# Substitutions in a minibinder against a Rhizobium FCD domain-containing protein

A tryptophan, with a lysine beside it, marked one end of a largely helical site on the target, an FCD domain-containing protein from Rhizobium. From there the surface ran across aliphatic and aromatic side chains to a cluster of acidic ones. Nothing was tested at the bench: all structures and effects on binding were computed predictions.

Target sequence: MAEKEASSESFQIGLKSLLDRHPELRPYVPVASRWTELIETYGDALMAKAKWQSDTSDHEMILDHYVAVCDELEATLLANFRAEGW

Starting minibinder, 91 residues: MPMKPALELLKKGKYTEEEIEMIKEQIRIMEEIIELLEKEGEEAIEEVSKKMKFLGIKPSKSVEEQKGKVEQLLDLARFYLKFHRRKSERQ

Backbone model:
Amino acid sequence: MAEKEASSESFQIGLKSLLDRHPELRPYVPVASRWTELIETYGDALMAKAKWQSDTSDHEMILDHYVAVCDELEATLLANFRAEGW
Amino acid sequence: MPMKPALELLKKGKYTEEEIEMIKEQIRIMEEIIELLEKEGEEAIEEVSKKMKFLGIKPSKSVEEQKGKVEQLLDLARFYLKFHRRKSERQ
Repeated sequence: MAEKEASSESFQIGLKSLLDRHPELRPYVPVASRWTELIETYGDALMAKAKWQSDTSDHEMILDHYVAVCDELEATLLANFRAEGW
Repeated sequence: MPMKPALELLKKGKYTEEEIEMIKEQIRIMEEIIELLEKEGEEAIEEVSKKMKFLGIKPSKSVEEQKGKVEQLLDLARFYLKFHRRKSERQ
């Protein structure tokens, strides 16, 4: 339960970002739970990207890595919603 | 650097038990490195350097640089382990 609560924060961050970037998805929120794992992972990647963007240390590889992860997860989630009629 | 490409891991979707055990072992060693640097600082550098070489990471004389390198890799390892656990639970 405690670990799932941390994943719940990740889910909220991932879902909020997806809907902010793609407002037309808001009517499809009820089906988002089908991809809870991917949305949680997207939220984790967004938080990690933000963390390393604020770091002044040498971090070129890890930041580029998380940017790519965020882009791939977003694309996958959009494809999933399109399959549901979006 | 012993990092796997992010996109290949995401597209793969699954890791072997051997890959998972390797990631867990690397996490344990990286956590140990952080603990040594936090408790002992510069006095831990020689021991930490040996552990970093075992992981295939170029060691540094700077406590902060070594800690920073390990923190980045630990963050990635934990991210992918977490992704694997979620993927396995929802297949």

The binder's fourth helix lay along this site, with D75 at target K51 and W52, L76 and F79 around target Y66, and K82, R86 and R90 at the acidic cluster. Each step altered the parent sequence, meaning the best binder up to that point.

## Step 1: M to I at position 3, L to I at position 76, R to N at position 86

Predicted binding was sharply reduced, and the parent sequence was kept. The variant could not be placed reliably. In the parent, M3 had no steady contact, L76 lay against target I62, H65 and Y66, and R86 formed salt bridges with target E40 and D44. A short, neutral asparagine would forfeit those bridges, a plausible but unisolated cause.

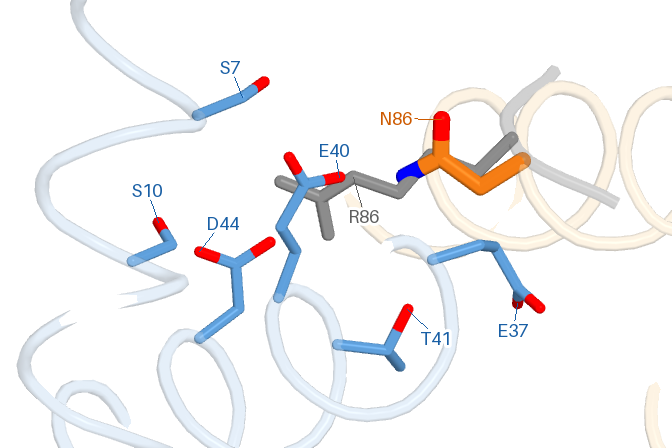
R (gray) to N (orange) at position 86, overlaid on the parent's pose, with target residues including E37, E40 and D44 in blue. These views use one predicted model apiece and draw its polar contacts as dashes; the text follows the consensus of the predictions, so the two can differ.

## Step 2: P to T at position 5, L to M at position 10

This pair was expected to hurt and was dropped. P5, in a loop, had no lasting contact, while L10 in the first helix rested on target V69 and L73. Either substitution might have added unwanted flexibility, but no dependable complex emerged to show it.

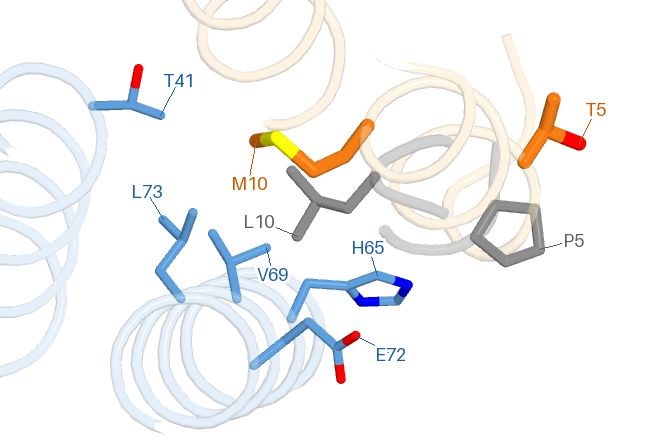
L to M at position 10 and P to T at position 5, with target V69, E72 and L73.

## Step 3: M to S at position 1, D to Y at position 75

The substitutions were predicted to be very harmful and were discarded. M1 had no regular partner, but D75 had made a salt bridge to target K51 and hydrogen bonds to target W52 and Y66. Disturbing that network was the likelier cause, although the variant's placement was uncertain.

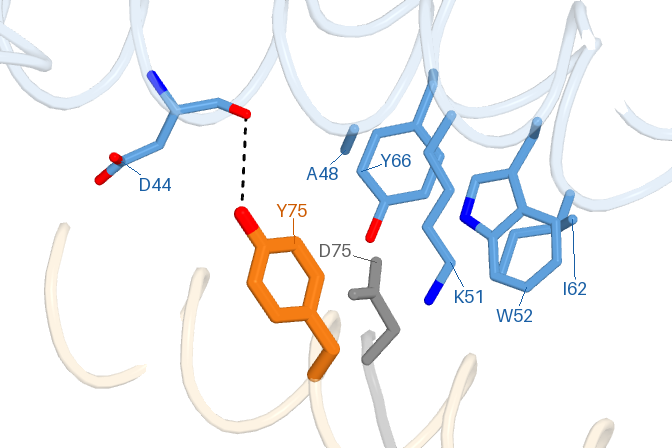
D to Y at position 75, with target K51, W52 and Y66.

## Step 4: L to Y at position 10, D to Q at position 75, R to K at position 86

Predicted binding was reduced, so the parent sequence stood. Tyrosine added bulk where L10 had met target V69 and L73, glutamine removed the charge facing target K51, and lysine offered the acidic cluster fewer hydrogen-bond donors than arginine. No reliable arrangement was found, and the effects could not be separated.

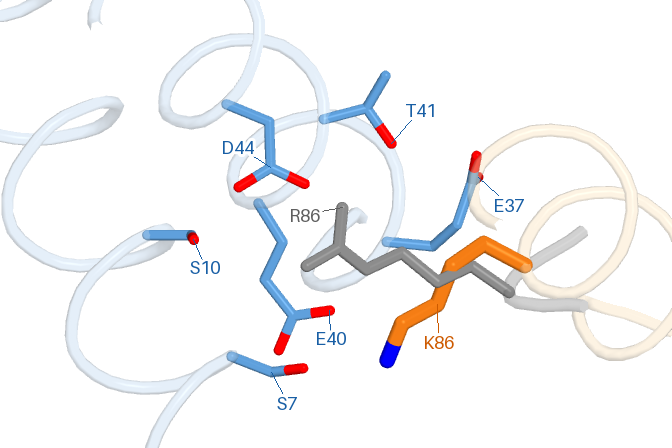
R to K at position 86, overlaid on the parent's pose beside target E37, E40 and D44.

## Step 5: Q to E at position 72

This substitution was predicted to be harmful and was not kept. Q72, in the fourth helix, had nestled against target W52, H59 and I62. Glutamate has nearly the same shape, so its negative charge was the probable liability, though its own contacts remained unresolved.

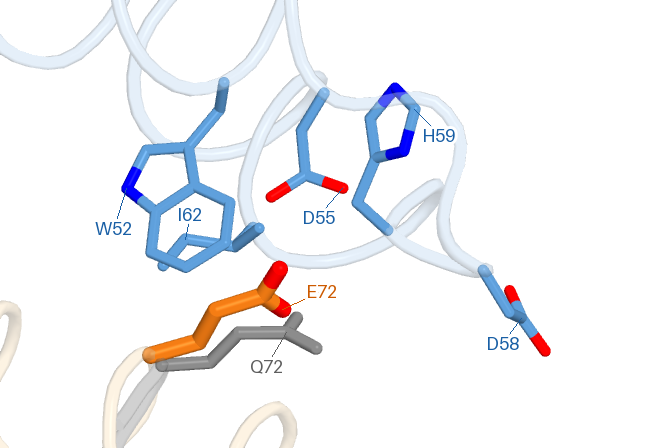
Q to E at position 72, overlaid on the parent's pose near target W52, H59 and I62.

## Step 6: L to I at position 76

Predicted binding was improved, and I76 entered the parent sequence. It met target I62, H65 and Y66 just as leucine had, while binder D75 gained a backbone hydrogen bond to target Y66. Branching closer to the backbone may have seated the helix more snugly. The loss in step 1 therefore probably involved the accompanying substitutions.

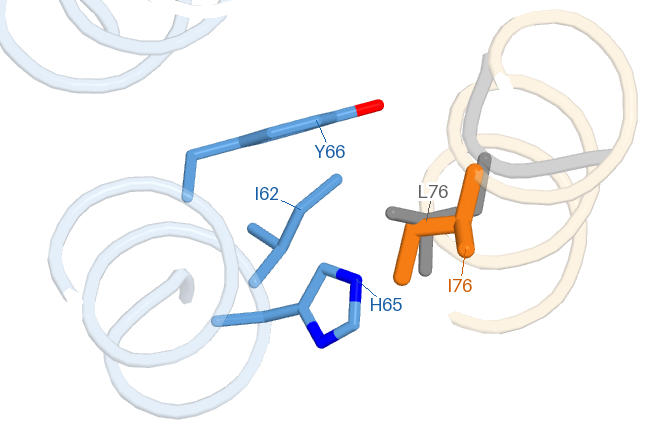
L to I at position 76, with target I62, H65 and Y66.

## Step 7: F to V at position 83

Predicted binding was essentially unchanged, and phenylalanine stayed. Its ring had rested on target T41, whereas the smaller valine only grazed target E37 and T41. Other fourth-helix contacts lapsed, including the hydrogen bond from Y80 to target H65, with little apparent cost.

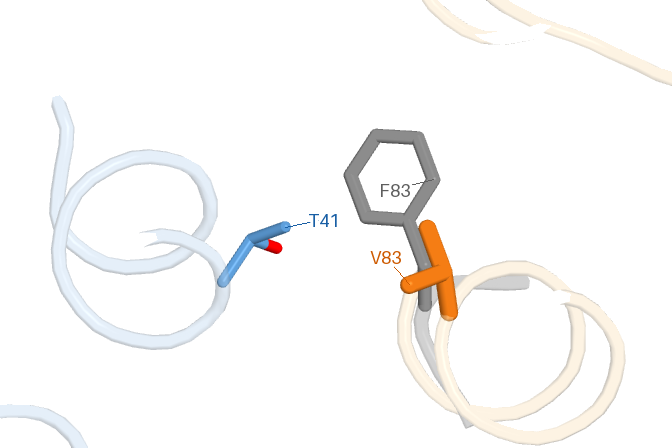
F to V at position 83, beside target T41.

## Step 8: F to H at position 83, R to Y at position 90

Together these were expected to hurt, and neither was retained. H83 gained hydrogen bonds to target T41 and D44, but Y90 found nothing to replace arginine's salt bridge with target E40. Binder Q72, K82 and R86 also lost packing. These losses seemed to outweigh the new bonds.

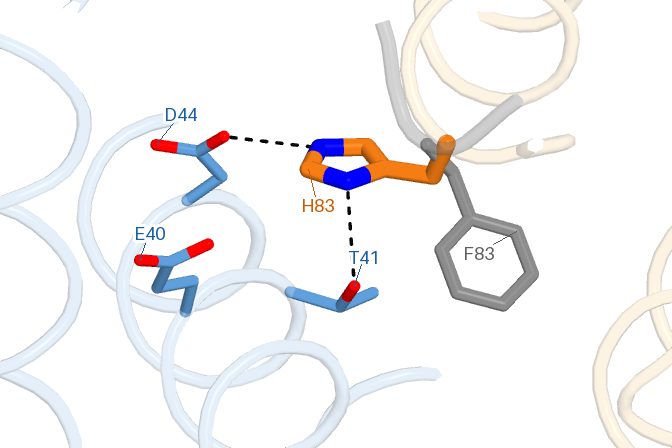
F to H at position 83, with target E40, T41 and D44.

## Step 9: D to I at position 75

A large reduction in predicted binding followed, and aspartate remained. The variant had no trustworthy position on the target. Isoleucine cannot reproduce the polar bonds to target K51, W52 and Y66, and its compact, branched side chain presumably offered little in exchange.

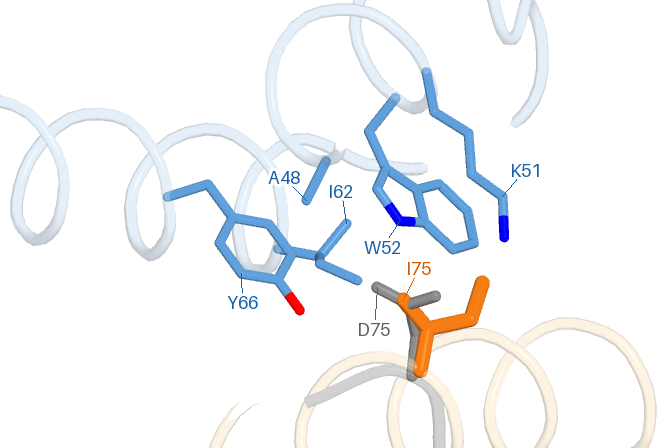
D to I at position 75, overlaid on the parent's pose among target K51, W52 and Y66.

## Step 10: L to F at position 7, Q to S at position 72

The pair was predicted to be severely harmful and was set aside. L7 in the first helix had leaned on target E72, and binder Q72 on target W52, H59 and I62. One side chain grew and the other shrank, but without a credible complex the cause stayed open.

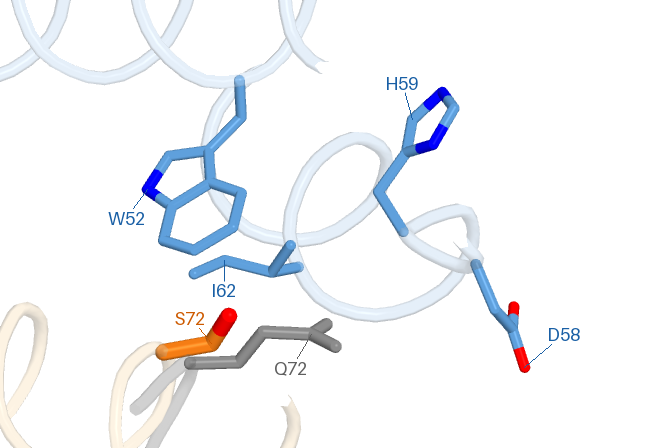
Q to S at position 72, overlaid on the parent's pose near target W52, H59 and I62.

## Step 11: E to F at position 71, Q to G at position 72, F to R at position 83

These fourth-helix substitutions were expected to help, and all were carried forward. R83 kept phenylalanine's contact with target T41 and added a salt bridge to target E37. F71, like the glutamate before it, only brushed target W52, and G72 gave up most of glutamine's packing.

Elsewhere, binder I76 gained a backbone hydrogen bond to target Y66, and K11 reached target H65. A positive charge facing the acidic cluster was an attractive explanation, but R83 was never tried alone.

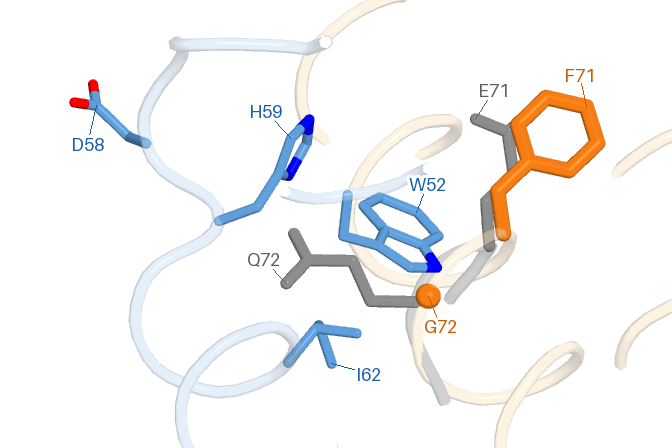
Q to G at position 72 and E to F at position 71, with target W52, H59 and I62.

## Step 12: K to N at position 39, P to V at position 59

The combination was predicted to be harmless but brought no clear gain, and it was not adopted. Neither position 39 in the second helix nor position 59 in a loop engaged the target steadily, before or after. Contacts shifted elsewhere, with binder K11 moving from target H65 to E72.

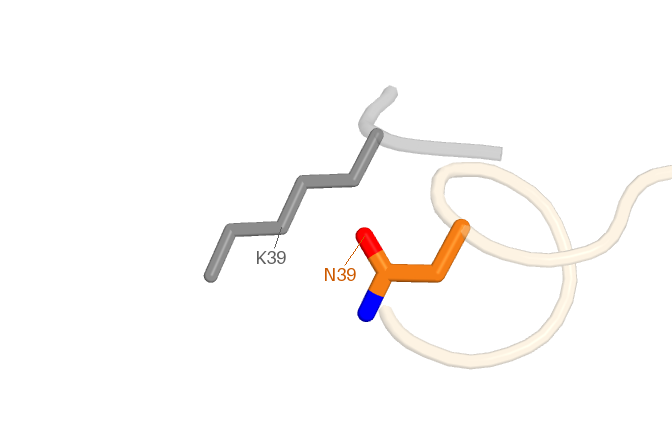
K to N at position 39, with no target residue close enough to draw.

## Step 13: S to P at position 62, R to N at position 78

Predicted binding was improved, and both joined the parent sequence. Neither the old nor the new residues held a target contact, so direct interactions did not explain the gain. Proline may have stiffened its loop ahead of the fourth helix, which carried N78. Meanwhile binder M3 settled against target M61 and H65, and L7 against target A68.

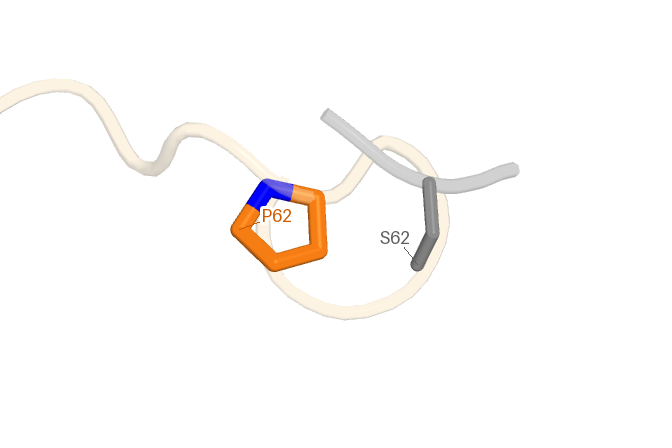
S to P at position 62, with no target residue within drawing range.

## Step 14: F to K at position 79, K to I at position 82, R to Y at position 86

This set was expected to hurt greatly and was rejected. F79 had occupied the middle of the site, against target residues including A45, Y66 and V69, while K82 and R86 had paired with the acidic cluster. No convincing complex was obtained. Putting charge into a largely nonpolar patch while withdrawing it from an acidic one probably mismatched both.

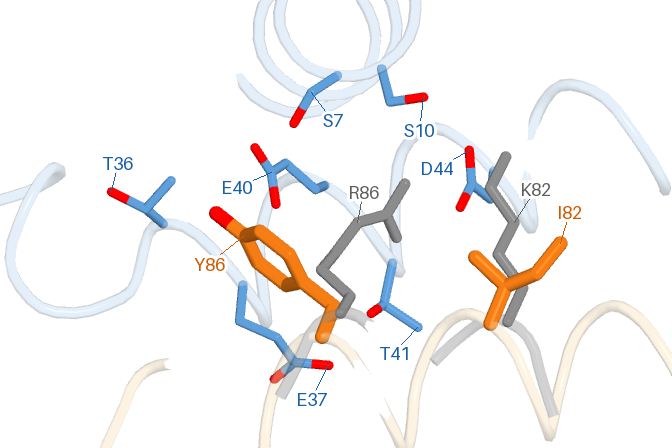
R to Y at position 86 and K to I at position 82, overlaid on the parent's pose near target E37, E40 and D44.

## Step 15: K to I at position 61, S to L at position 88

Predicted binding was greatly improved, and the variant became the parent sequence. Where lysine had lacked a steady partner, I61 in the binder's loop lay against target M61, a natural pairing of nonpolar side chains. Position 88 in the fourth helix stayed out of contact, although leucine generally favors a helix more than serine does.

Farther off, binder M3 lost its contacts, L7 moved from target A68 to E72 and L73, and K11 formed a salt bridge with target E72. Either substitution could have contributed.

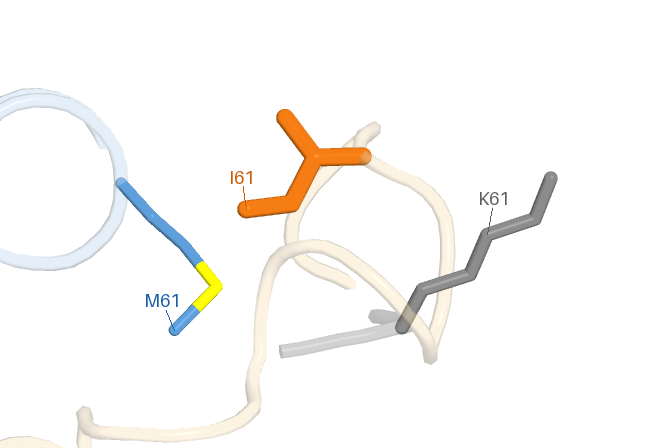
K to I at position 61 beside target M61, with the old binder overlaid on the new pose.

## Step 16: L to K at position 7, Q to W at position 66, D to Y at position 75

The trio was predicted to be harmful and went no further. K7 exchanged packing on target L73 for a salt bridge with target E72, and loop residue W66 touched target M61 as glutamine had. Y75 lay against target A48, K51, W52 and Y66 but made none of aspartate's polar bonds. The new contacts apparently did not repay those lost.

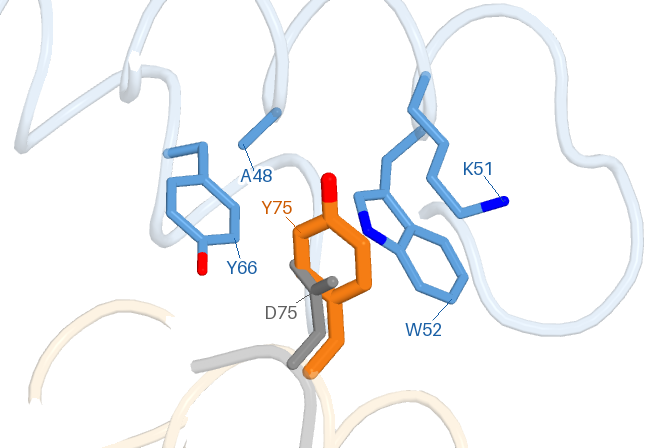
D to Y at position 75, with target A48, K51, W52 and Y66.

## Step 17: I to Y at position 61, D to W at position 75

Predicted binding was about unchanged, leaving the parent sequence in place. W75 surrendered aspartate's salt bridge and side-chain hydrogen bonds, but covered target A48, K51 and W52 and preserved the backbone bond to target Y66. Y61 still met target M61 and added a hydrogen bond to target D64. The broad tryptophan ring, the new bond, or both may have offset the loss.

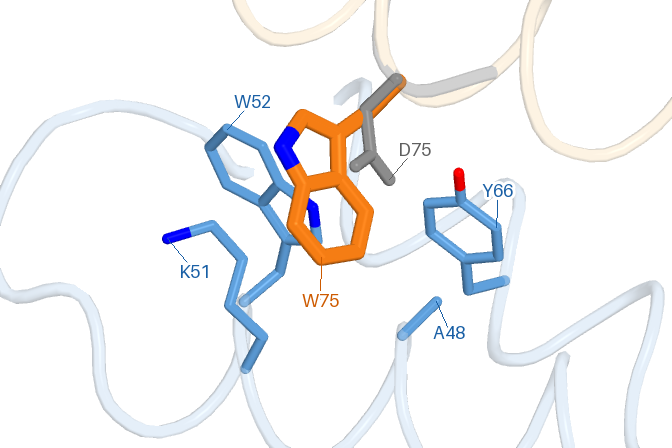
D to W at position 75, with target A48, K51, W52 and Y66.

## Step 18: L to S at position 7, P to Q at position 59, I to N at position 76

Predicted binding was steeply reduced, and none was kept. L7 had packed against target V69, E72 and L73, P59 against target M61, and I76 against target I62, H65 and Y66. Polar replacements probably weakened these largely hydrophobic contacts, though the variant's own placement was unreliable.

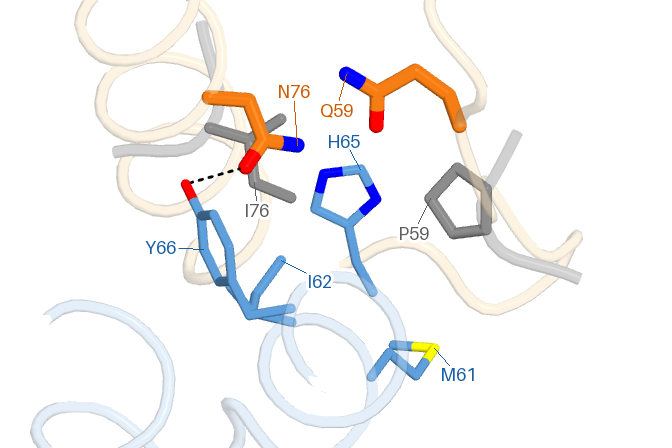
I to N at position 76 and P to Q at position 59, with target M61, I62, H65 and Y66.

## Step 19: K to H at position 11

Histidine was expected to hurt, and lysine was retained. From the first helix, H11 hydrogen-bonded to target E72 and T76, but lysine's salt bridge to that glutamate disappeared, as did the contact of binder L7 with target L73. A shorter, mostly neutral side chain appeared to suit the carboxylate less well.

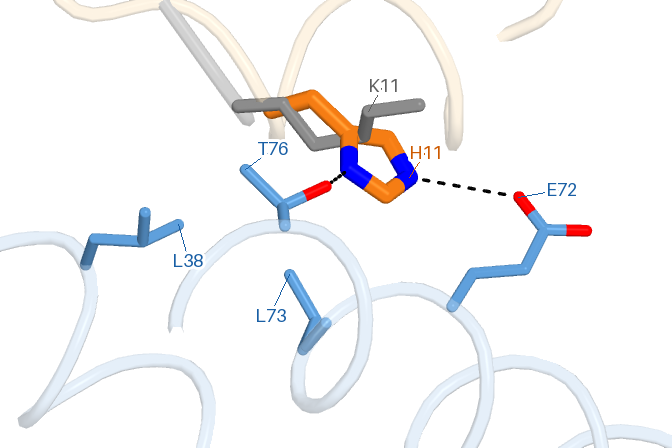
K to H at position 11, with target E72, L73 and T76.

## What the predictions favored

The best design came from step 15, with predicted binding far above that of the start. It carried the new residues I61, P62, F71, G72, I76, N78, R83 and L88.

Final sequence: MPMKPALELLKKGKYTEEEIEMIKEQIRIMEEIIELLEKEGEEAIEEVSKKMKFLGIKPSIPVEEQKGKVFGLLDIANFYLKRHRRKLERQ

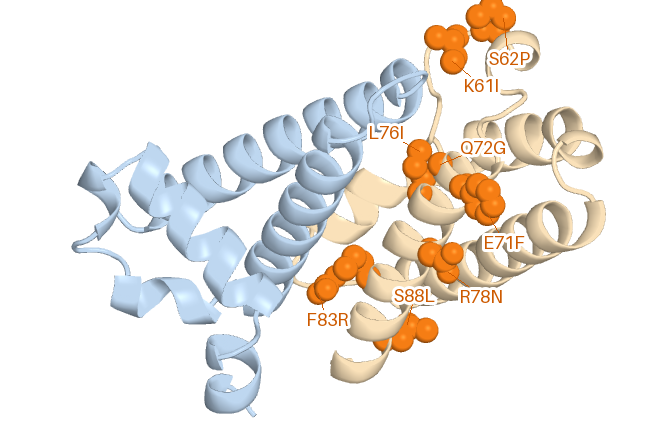
The final complex, with the target pale blue, the binder pale orange and side chains that differ from the start as orange spheres.

The predictions favored a fourth helix with a nonpolar middle: isoleucine at position 76 against target I62, H65 and Y66, and phenylalanine at 79 against target A45, Y66 and V69. Beside these, aspartate at 75 suited target K51 and W52, and tryptophan matched it only in company with Y61. Positive side chains at 82, 83 and 86 complemented target E37, E40 and D44.

Beyond that helix, the favored binder offered a hydrophobic residue at position 61 to target M61, leucine at 7 to target V69 and L73, and lysine at 11 to target E72. Single substitutions argued against glutamate at 72, isoleucine at 75 and histidine at 11. Grouped substitutions suggested, less certainly, that a binder should avoid polar residues at 7, 76 and 79 and any loss of positive charge opposite the acidic cluster.